Q: What surface does the binder cover?

A: A mostly helical face of a transposase IS200-like domain-containing protein from an Ignavibacteria bacterium, mixing charged and hydrophobic side chains. The binder is a nanobody, numbered sequentially along its chain. All structures and binding effects here are computed, not measured.

Q: These are the sequences.

Target: MTTRKLQPNTNTFYFITFTCYEWISLFEITNLYNYIYECFDHLELQRIYNCGYVIMPNHLHMLVYMAHTERTINKIIGESKRFMAYEIVNRLKKLSRFDLLNVLGESVTQHERRRSTMYLDHRKTLKK

Starting nanobody: QVQLQESGGGLEQPGGSLRLSCATSGVNFDDFILGWYRQAPGKQRELVATFLGGTPASYADFVEGRFTISRDNAKNTVYLQMNGLRPEDTAVYYCHARNLRGRSSDGYDYWGQGTQVTVSS

Backbone model:
Amino acid sequence: MTTRKLQPNTNTFYFITFTCYEWISLFEITNLYNYIYECFDHLELQRIYNCGYVIMPNHLHMLVYMAHTERTINKIIGESKRFMAYEIVNRLKKLSRFDLLNVLGESVTQHERRRSTMYLDHRKTLKK
Amino acid sequence: QVQLQESGGGLEQPGGSLRLSCATSGVNFDDFILGWYRQAPGKQRELVATFLGGTPASYADFVEGRFTISRDNAKNTVYLQMNGLRPEDTAVYYCHARNLRGRSSDGYDYWGQGTQVTVSS
């Protein structure tokens, strides 16, 4: 069986938003801002260049340019979401915020079959 | 001073396996993005696999589950386990480190000299 090649939508701009579960200020509570900049560096290695951003306590907006690559924007952004979610949990544990861990854990348990990291959602819009 | 040295390349048959090693010095793994790239003749260098922050790994789509990046912090070594090798995997494989504490785009990237992987048709 021949493998089908999918041409990703590249050489274009995306407007991407990450939103914290229930508008909880998880970025502020965990002081995630330095890690978000590290995620920007990682995106650059994947040929996604940050053109501008706003980081709020409970959500992130960014405009990015995606240069040519064999990967889709959805896969790359999904990885960034999982990376941030992992780090948020690690920091909440260090802060002994078990109240928030329980809230986030209950949400994941209810939707476990459908989502693996549901306390961060993201959206993208293709722009030219 | 950051130094990266690859090893473990060689000639293999299709379906075979190789493990690449990258010995590092001057690299605190929690402060760097670590990864593997490859460059085939006449092609641009392309990402194979990376770590961010020391835990989650990212893979290029062409890996198709055949390769696994790992690390041994005690030995300051990053590995690429390559299984199910195909002729199109023939390339020079480079170890890469990006300093997460750098704020400039001007040379926070470090590269090894590369190791040749050849998969005969």

Is P56F/N99L expected to weaken binding?

A: No, predicted binding improves, and this becomes the parent sequence, the best so far. In CDR2, Pro56 touches target Phe83, while Phe56 also reaches target Tyr86, plausibly because its larger ring spans the aromatic pair. Position 99 in CDR3 makes no steady contact either way, but neither mutation is tested alone.

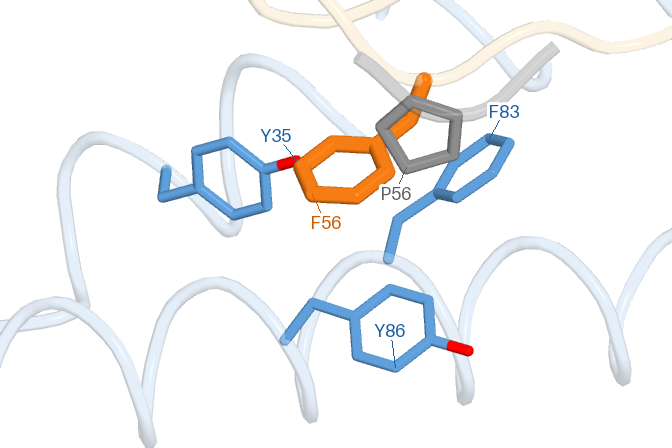
P56F beside target Tyr35, Phe83 and Tyr86, with old side chains gray, new ones orange and target residues blue. Only one of the repeated predictions is pictured each time, with dashes for its possible hydrogen bonds; the discussion ignores those that don't recur across predictions.

Q: Should L52F/G102I count as a downgrade?

A: No, it is a predicted upgrade, and both mutations carry forward. Phe52 in CDR2 keeps leucine's contacts with target Glu38, Cys39, His42 and Phe83 and adds Tyr35, suggesting a better-filled site. In CDR3, Ile102 trades glycine's backbone hydrogen bond to target Asp41 for packing against Asn34 and Tyr37. Binder Arg98 gains a salt bridge to Asp41, while binder Asp61 stops packing against Arg71.

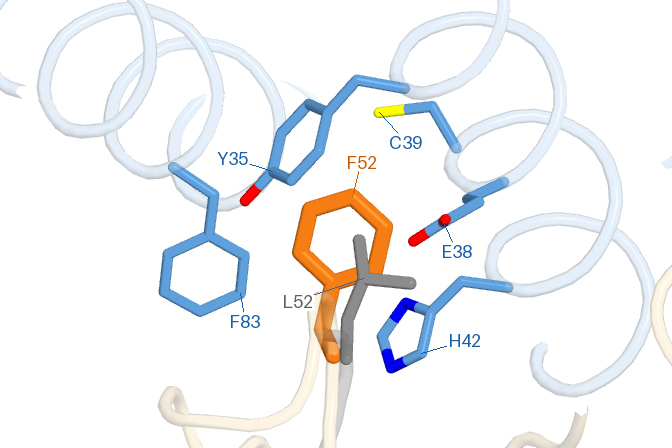
L52F among target Tyr35, Glu38, Cys39, His42 and Phe83.

Q: Does T55R/Y108V improve the fit?

A: No, predicted binding is about unchanged, so the parent sequence stays. Arg55 in CDR2 forms a salt bridge with target Glu87, where threonine has no steady partner. Position 108 in CDR3 stays off the target. The bridge may be worth little, or Val108 may offset it.

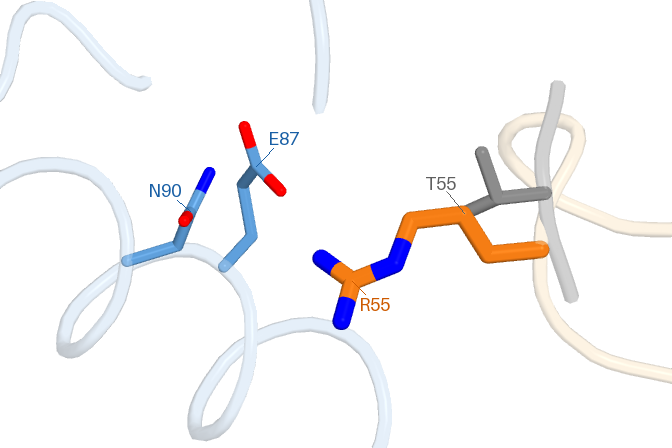
T55R near target Glu87 and Asn90.

Q: Is T55R/L100F/S105G an upgrade?

A: Yes, a predicted upgrade, and it becomes the parent sequence. Arg55 again pairs with target Glu87. In CDR3, Phe100 lies against target Glu38 and Asp41 as leucine does, perhaps covering them more broadly, and position 105 has no steady contact. Binder Thr50 and Asp61 gain packing against His42 and Arg71, respectively. No single mutation can claim the gain.

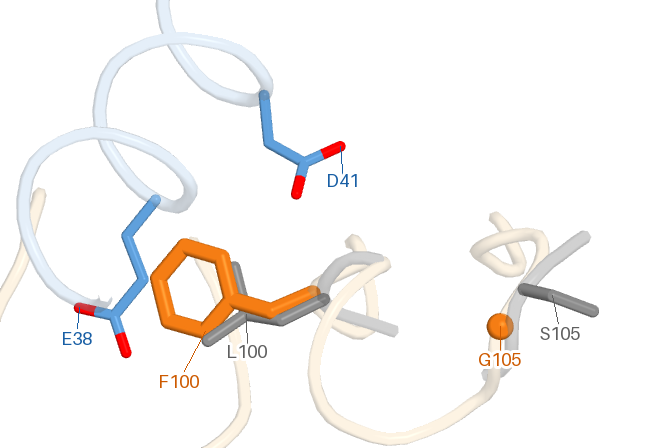
L100F/S105G with target Glu38 and Asp41.

Q: Does binding drop with R55N/R98N/I102V?

A: Yes, the prediction is far worse, with no reliable binding pose. Neutral asparagines cannot reproduce the salt bridges from Arg55 to target Glu87 and from Arg98 to target Asp41 and Glu44. That seems likelier to matter than trimming Ile102, which by now only grazes the target.

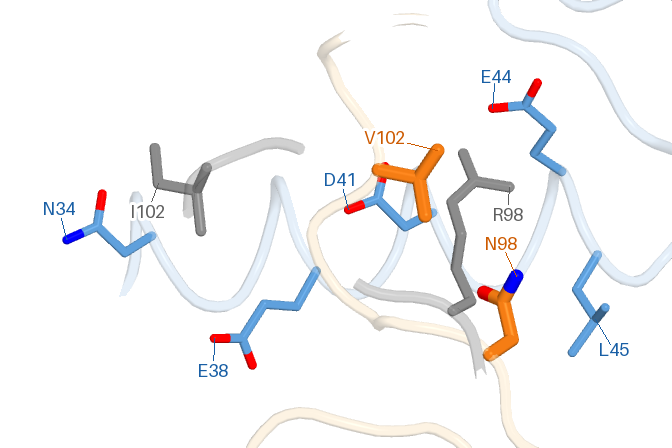
R98N/I102V with target Asn34, Glu38, Asp41, Glu44 and Leu45.

Q: Would F56L/S58Y/R98W be a downgrade?

A: Yes, a large predicted one, and the placement is uncertain. The mutations remove the ring against target Phe83 and Tyr86, the charge facing Asp41 and Glu44, and the small CDR2 serine that hydrogen-bonds to Arg71 and Glu79. Any of these could be responsible.

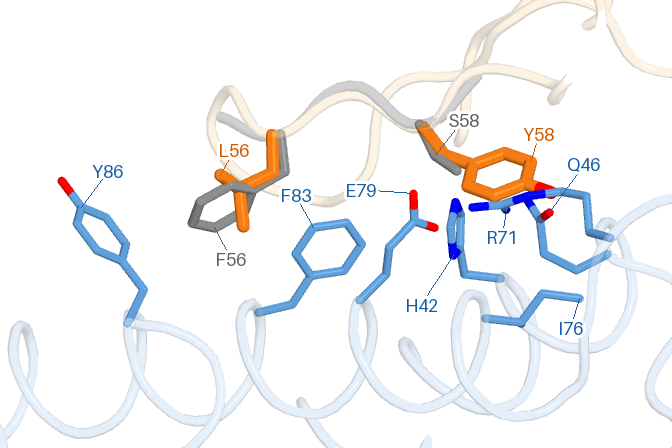
S58Y/F56L overlaid on the parent pose, near target His42, Arg71, Glu79, Phe83 and Tyr86.

Q: Does A57K/S58M make the surfaces more complementary?

A: No, modelled binding worsens sharply. Lys57 loses alanine's faint contact with target Phe83. Met58 packs there instead but gives up the hydrogen bonds to Arg71 and Glu79. Binder Thr50 also loses His42, and Phe52 loses Glu38, suggesting that the extra bulk displaces CDR2.

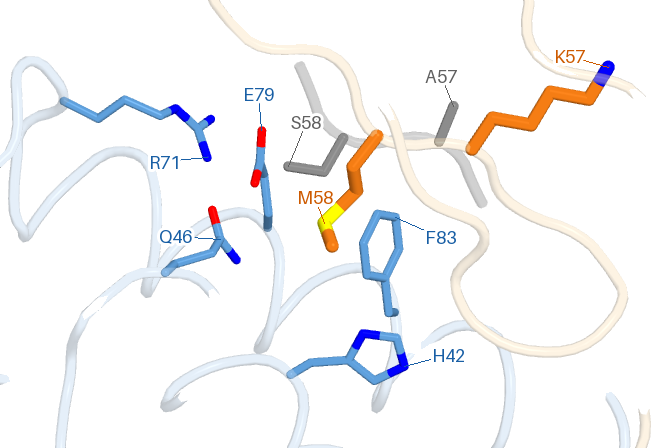
S58M/A57K with target His42, Arg71, Glu79 and Phe83.

Q: Is F56I/D109P an upgrade?

A: No, a large predicted downgrade, without a trustworthy pose. Isoleucine may cover target Phe83 and Tyr86 less well than a flat ring. Asp109 only brushes target Leu45, but proline there could distort CDR3, so the cause is unresolved.

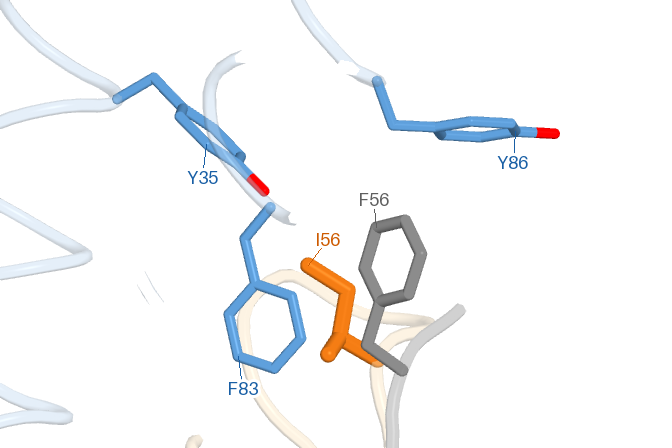
F56I overlaid on the parent pose, beside target Tyr35, Phe83 and Tyr86.

Q: Does T50H/D109V reduce binding?

A: Yes, predicted binding falls steeply, which the contacts explain poorly. His50 in CDR2 keeps threonine's hydrogen bond and packing with target His42 and adds Leu45, while Val109 loses a marginal touch on Leu45. Binder Ser58 gains a hydrogen bond to Gln46, but Ile33 loses His42, possibly through crowding.

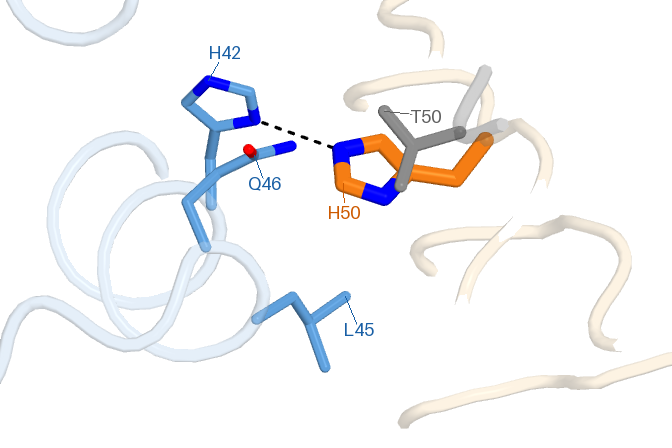
T50H beside target His42, Leu45 and Gln46.

Q: Should D30S/F52L/F100H be considered a downgrade?

A: Yes, a large one in the predictions. Leu52 keeps target Glu38 and His42 but loses Tyr35, Cys39 and Phe83. His100 retains Glu38 and hydrogen-bonds to Asp41, while binder Arg98 loses its bridge to Asp41. Ser30 in CDR1 merely grazes Glu38. The new polar contact apparently cannot repay the lost packing.

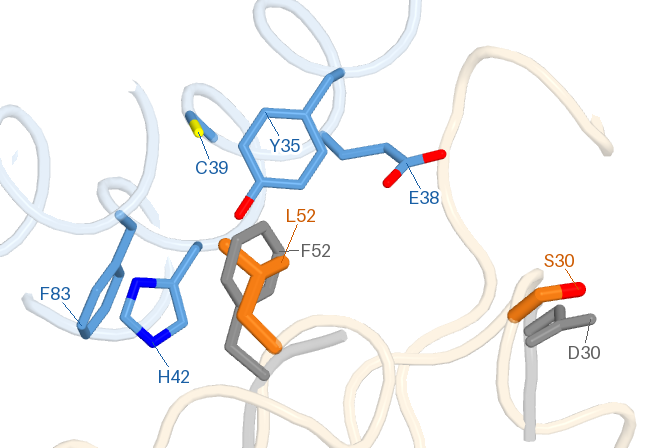
F52L/D30S with target Tyr35, Glu38, Cys39, His42 and Phe83.

Q: Does R55Y/Y59R/F100W improve the fit?

A: No, predicted binding is much worse, and no dependable pose emerges. Tyr55 removes the charge paired with target Glu87, Arg59 puts a positive CDR2 residue near target Arg71 and Glu79, and Trp100 may be too bulky against Glu38 and Asp41. Their effects cannot be separated.

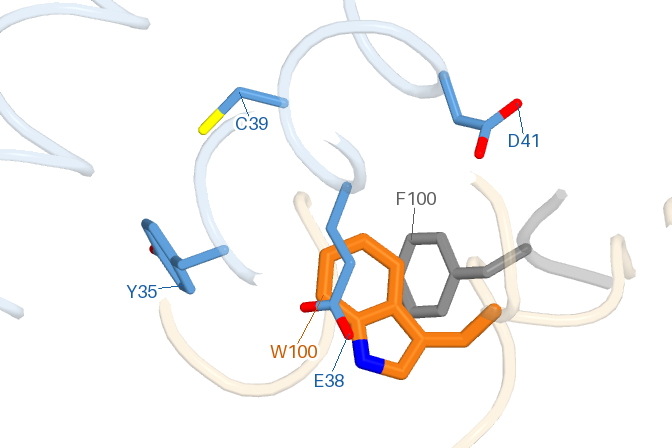
F100W overlaid on the parent pose, near target Tyr35, Glu38, Cys39 and Asp41.

Q: Is I33K/F100H an upgrade?

A: No, a severe predicted downgrade, with the pose unresolved. Ile33 in CDR1 packs against target Asp41, His42 and Leu45, where burying a lysine could be costly despite the nearby acid. His100 also makes the cover over Glu38 and Asp41 more polar.

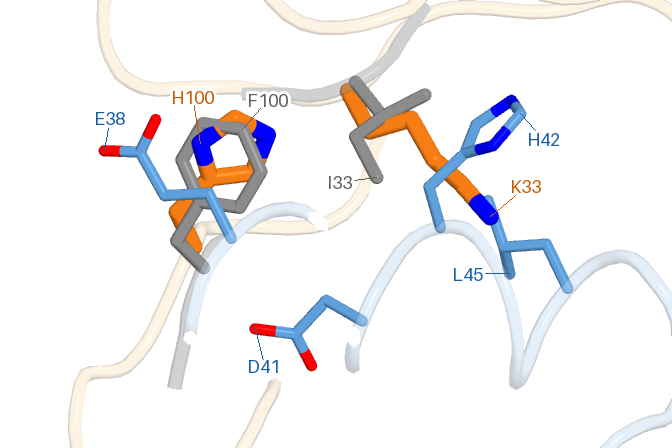
I33K/F100H overlaid on the parent pose, with target Glu38, Asp41, His42 and Leu45.

Q: Does binding go down with D30S/F100L/R101G?

A: Yes, predicted binding declines. Arg101 in CDR3 offers target Asp41 packing and a backbone hydrogen bond, and forms salt bridges with Asp41 and Glu44, whereas glycine hardly reaches the surface. Leu100 keeps only Glu38, binder Arg98 loses its bridge to Asp41, and position 30 has no steady contact. A looser hold on the acidic patch is the likely cost.

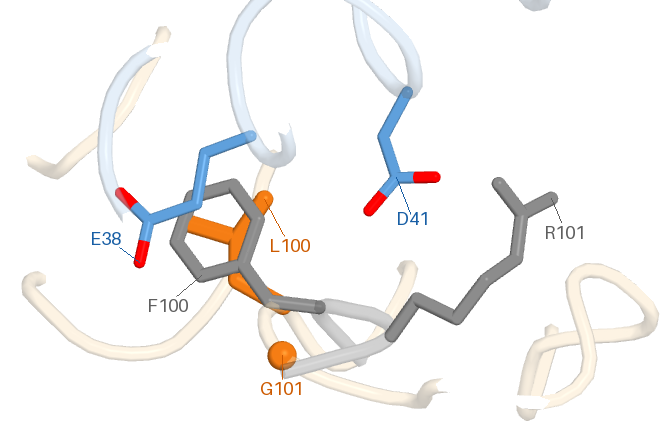
R101G/F100L near target Glu38 and Asp41, with the old binder overlaid on the new pose.

Q: Is F52W/H96F a downgrade?

A: No, it is predicted to be a lateral move, and the parent sequence stays. Trp52 touches the same target residues as phenylalanine, and Phe96 in CDR3 packs against target Leu45 as histidine does. Binder Leu47 gains Leu45 and Phe56 gains Tyr35, while Arg98 swaps its Asp41 salt bridge for a hydrogen bond to that residue's backbone. Both sites seem to accept other rings.

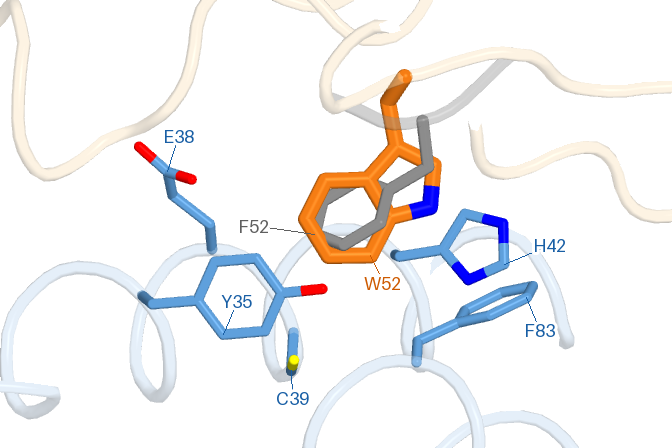
F52W among target Tyr35, Glu38, Cys39, His42 and Phe83.

Q: Does Y59R/R98K/F100N improve complementarity?

A: No, computed binding is far worse. Lys98 keeps the charge but only packs against target Asp41 and Leu45, suggesting that the salt bridges need arginine's reach and forked tip. Asn100 scarcely meets Glu38 and Asp41, and position 59 remains marginal. Binder Ile33, Thr50 and His96 also lose contacts with His42 or Leu45.

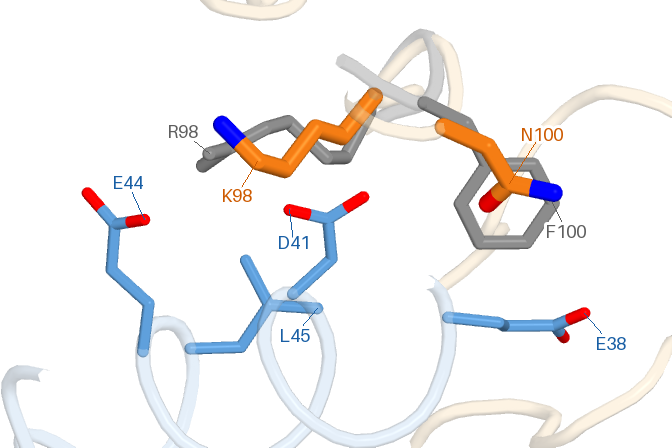
R98K/F100N with target Glu38, Asp41, Glu44 and Leu45.

Q: Is F52L/R55G/F100L an upgrade?

A: No, a predicted downgrade. Leu52 retains only target His42 and Phe83, and Gly55 gives up the Glu87 bridge, though Leu100 keeps Glu38 and Asp41. Binder Thr50 loses His42 and Phe56 loses Phe83, consistent with CDR2 sitting less snugly.

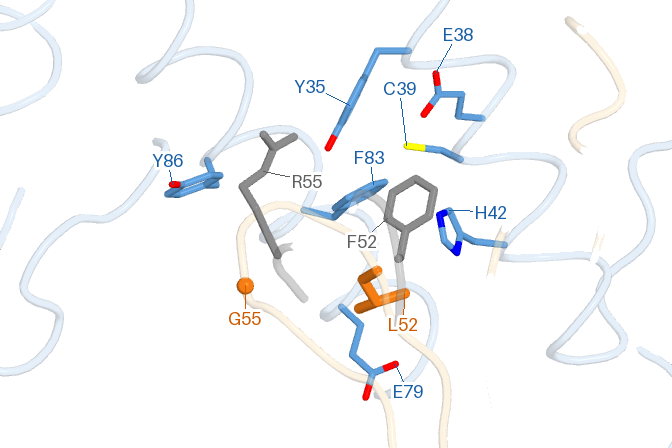
F52L/R55G near target Tyr35, Glu38, Cys39, His42 and Phe83.

Q: Which design comes out best?

A: The one from step 4, carrying L52F/T55R/P56F/N99L/L100F/G102I/S105G. It is predicted to bind far better than the start, with a confidently modelled interface.

Final sequence: QVQLQESGGGLEQPGGSLRLSCATSGVNFDDFILGWYRQAPGKQRELVATFFGGRFASYADFVEGRFTISRDNAKNTVYLQMNGLRPEDTAVYYCHARLFRIRSGDGYDYWGQGTQVTVSS

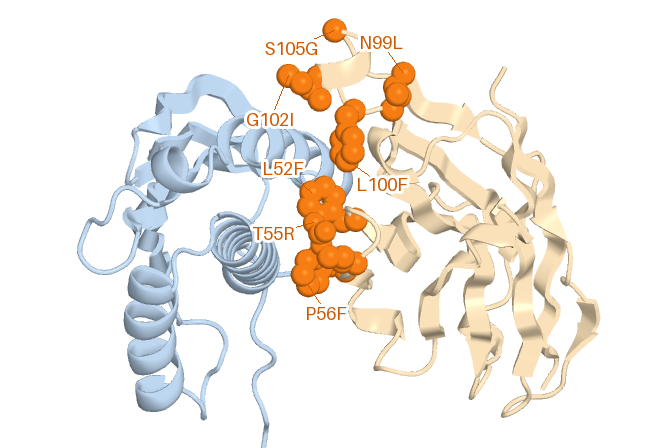
The final complex, with the target pale blue, the binder pale orange and mutated side chains as orange spheres.

Q: What does this target want from a binder?

A: The predictions favor aromatic packing flanked by complementary charges, although every step combines mutations, so individual preferences are inferences. They favor phenylalanine or tryptophan at binder position 52, against target Tyr35, Cys39, His42 and Phe83, and phenylalanine at 56, against Phe83 and Tyr86. Binder Phe100, Arg98 and Arg101 suit the acidic patch of Glu38, Asp41 and Glu44. Arg55 pairs with Glu87, with less certain benefit.

They also favor keeping the binder's hydrophobic Ile33 and a ring at 96 against target Leu45, small hydroxyl-bearing Thr50 at His42 and Ser58 at Arg71 and Glu79, and acidic framework Asp61 facing Arg71 and Lys75. They disfavor variants that add bulk at 50 or 58, put charge at 33, shrink the rings at 52, 56 or 100, or replace the CDR3 arginines at 98 and 101.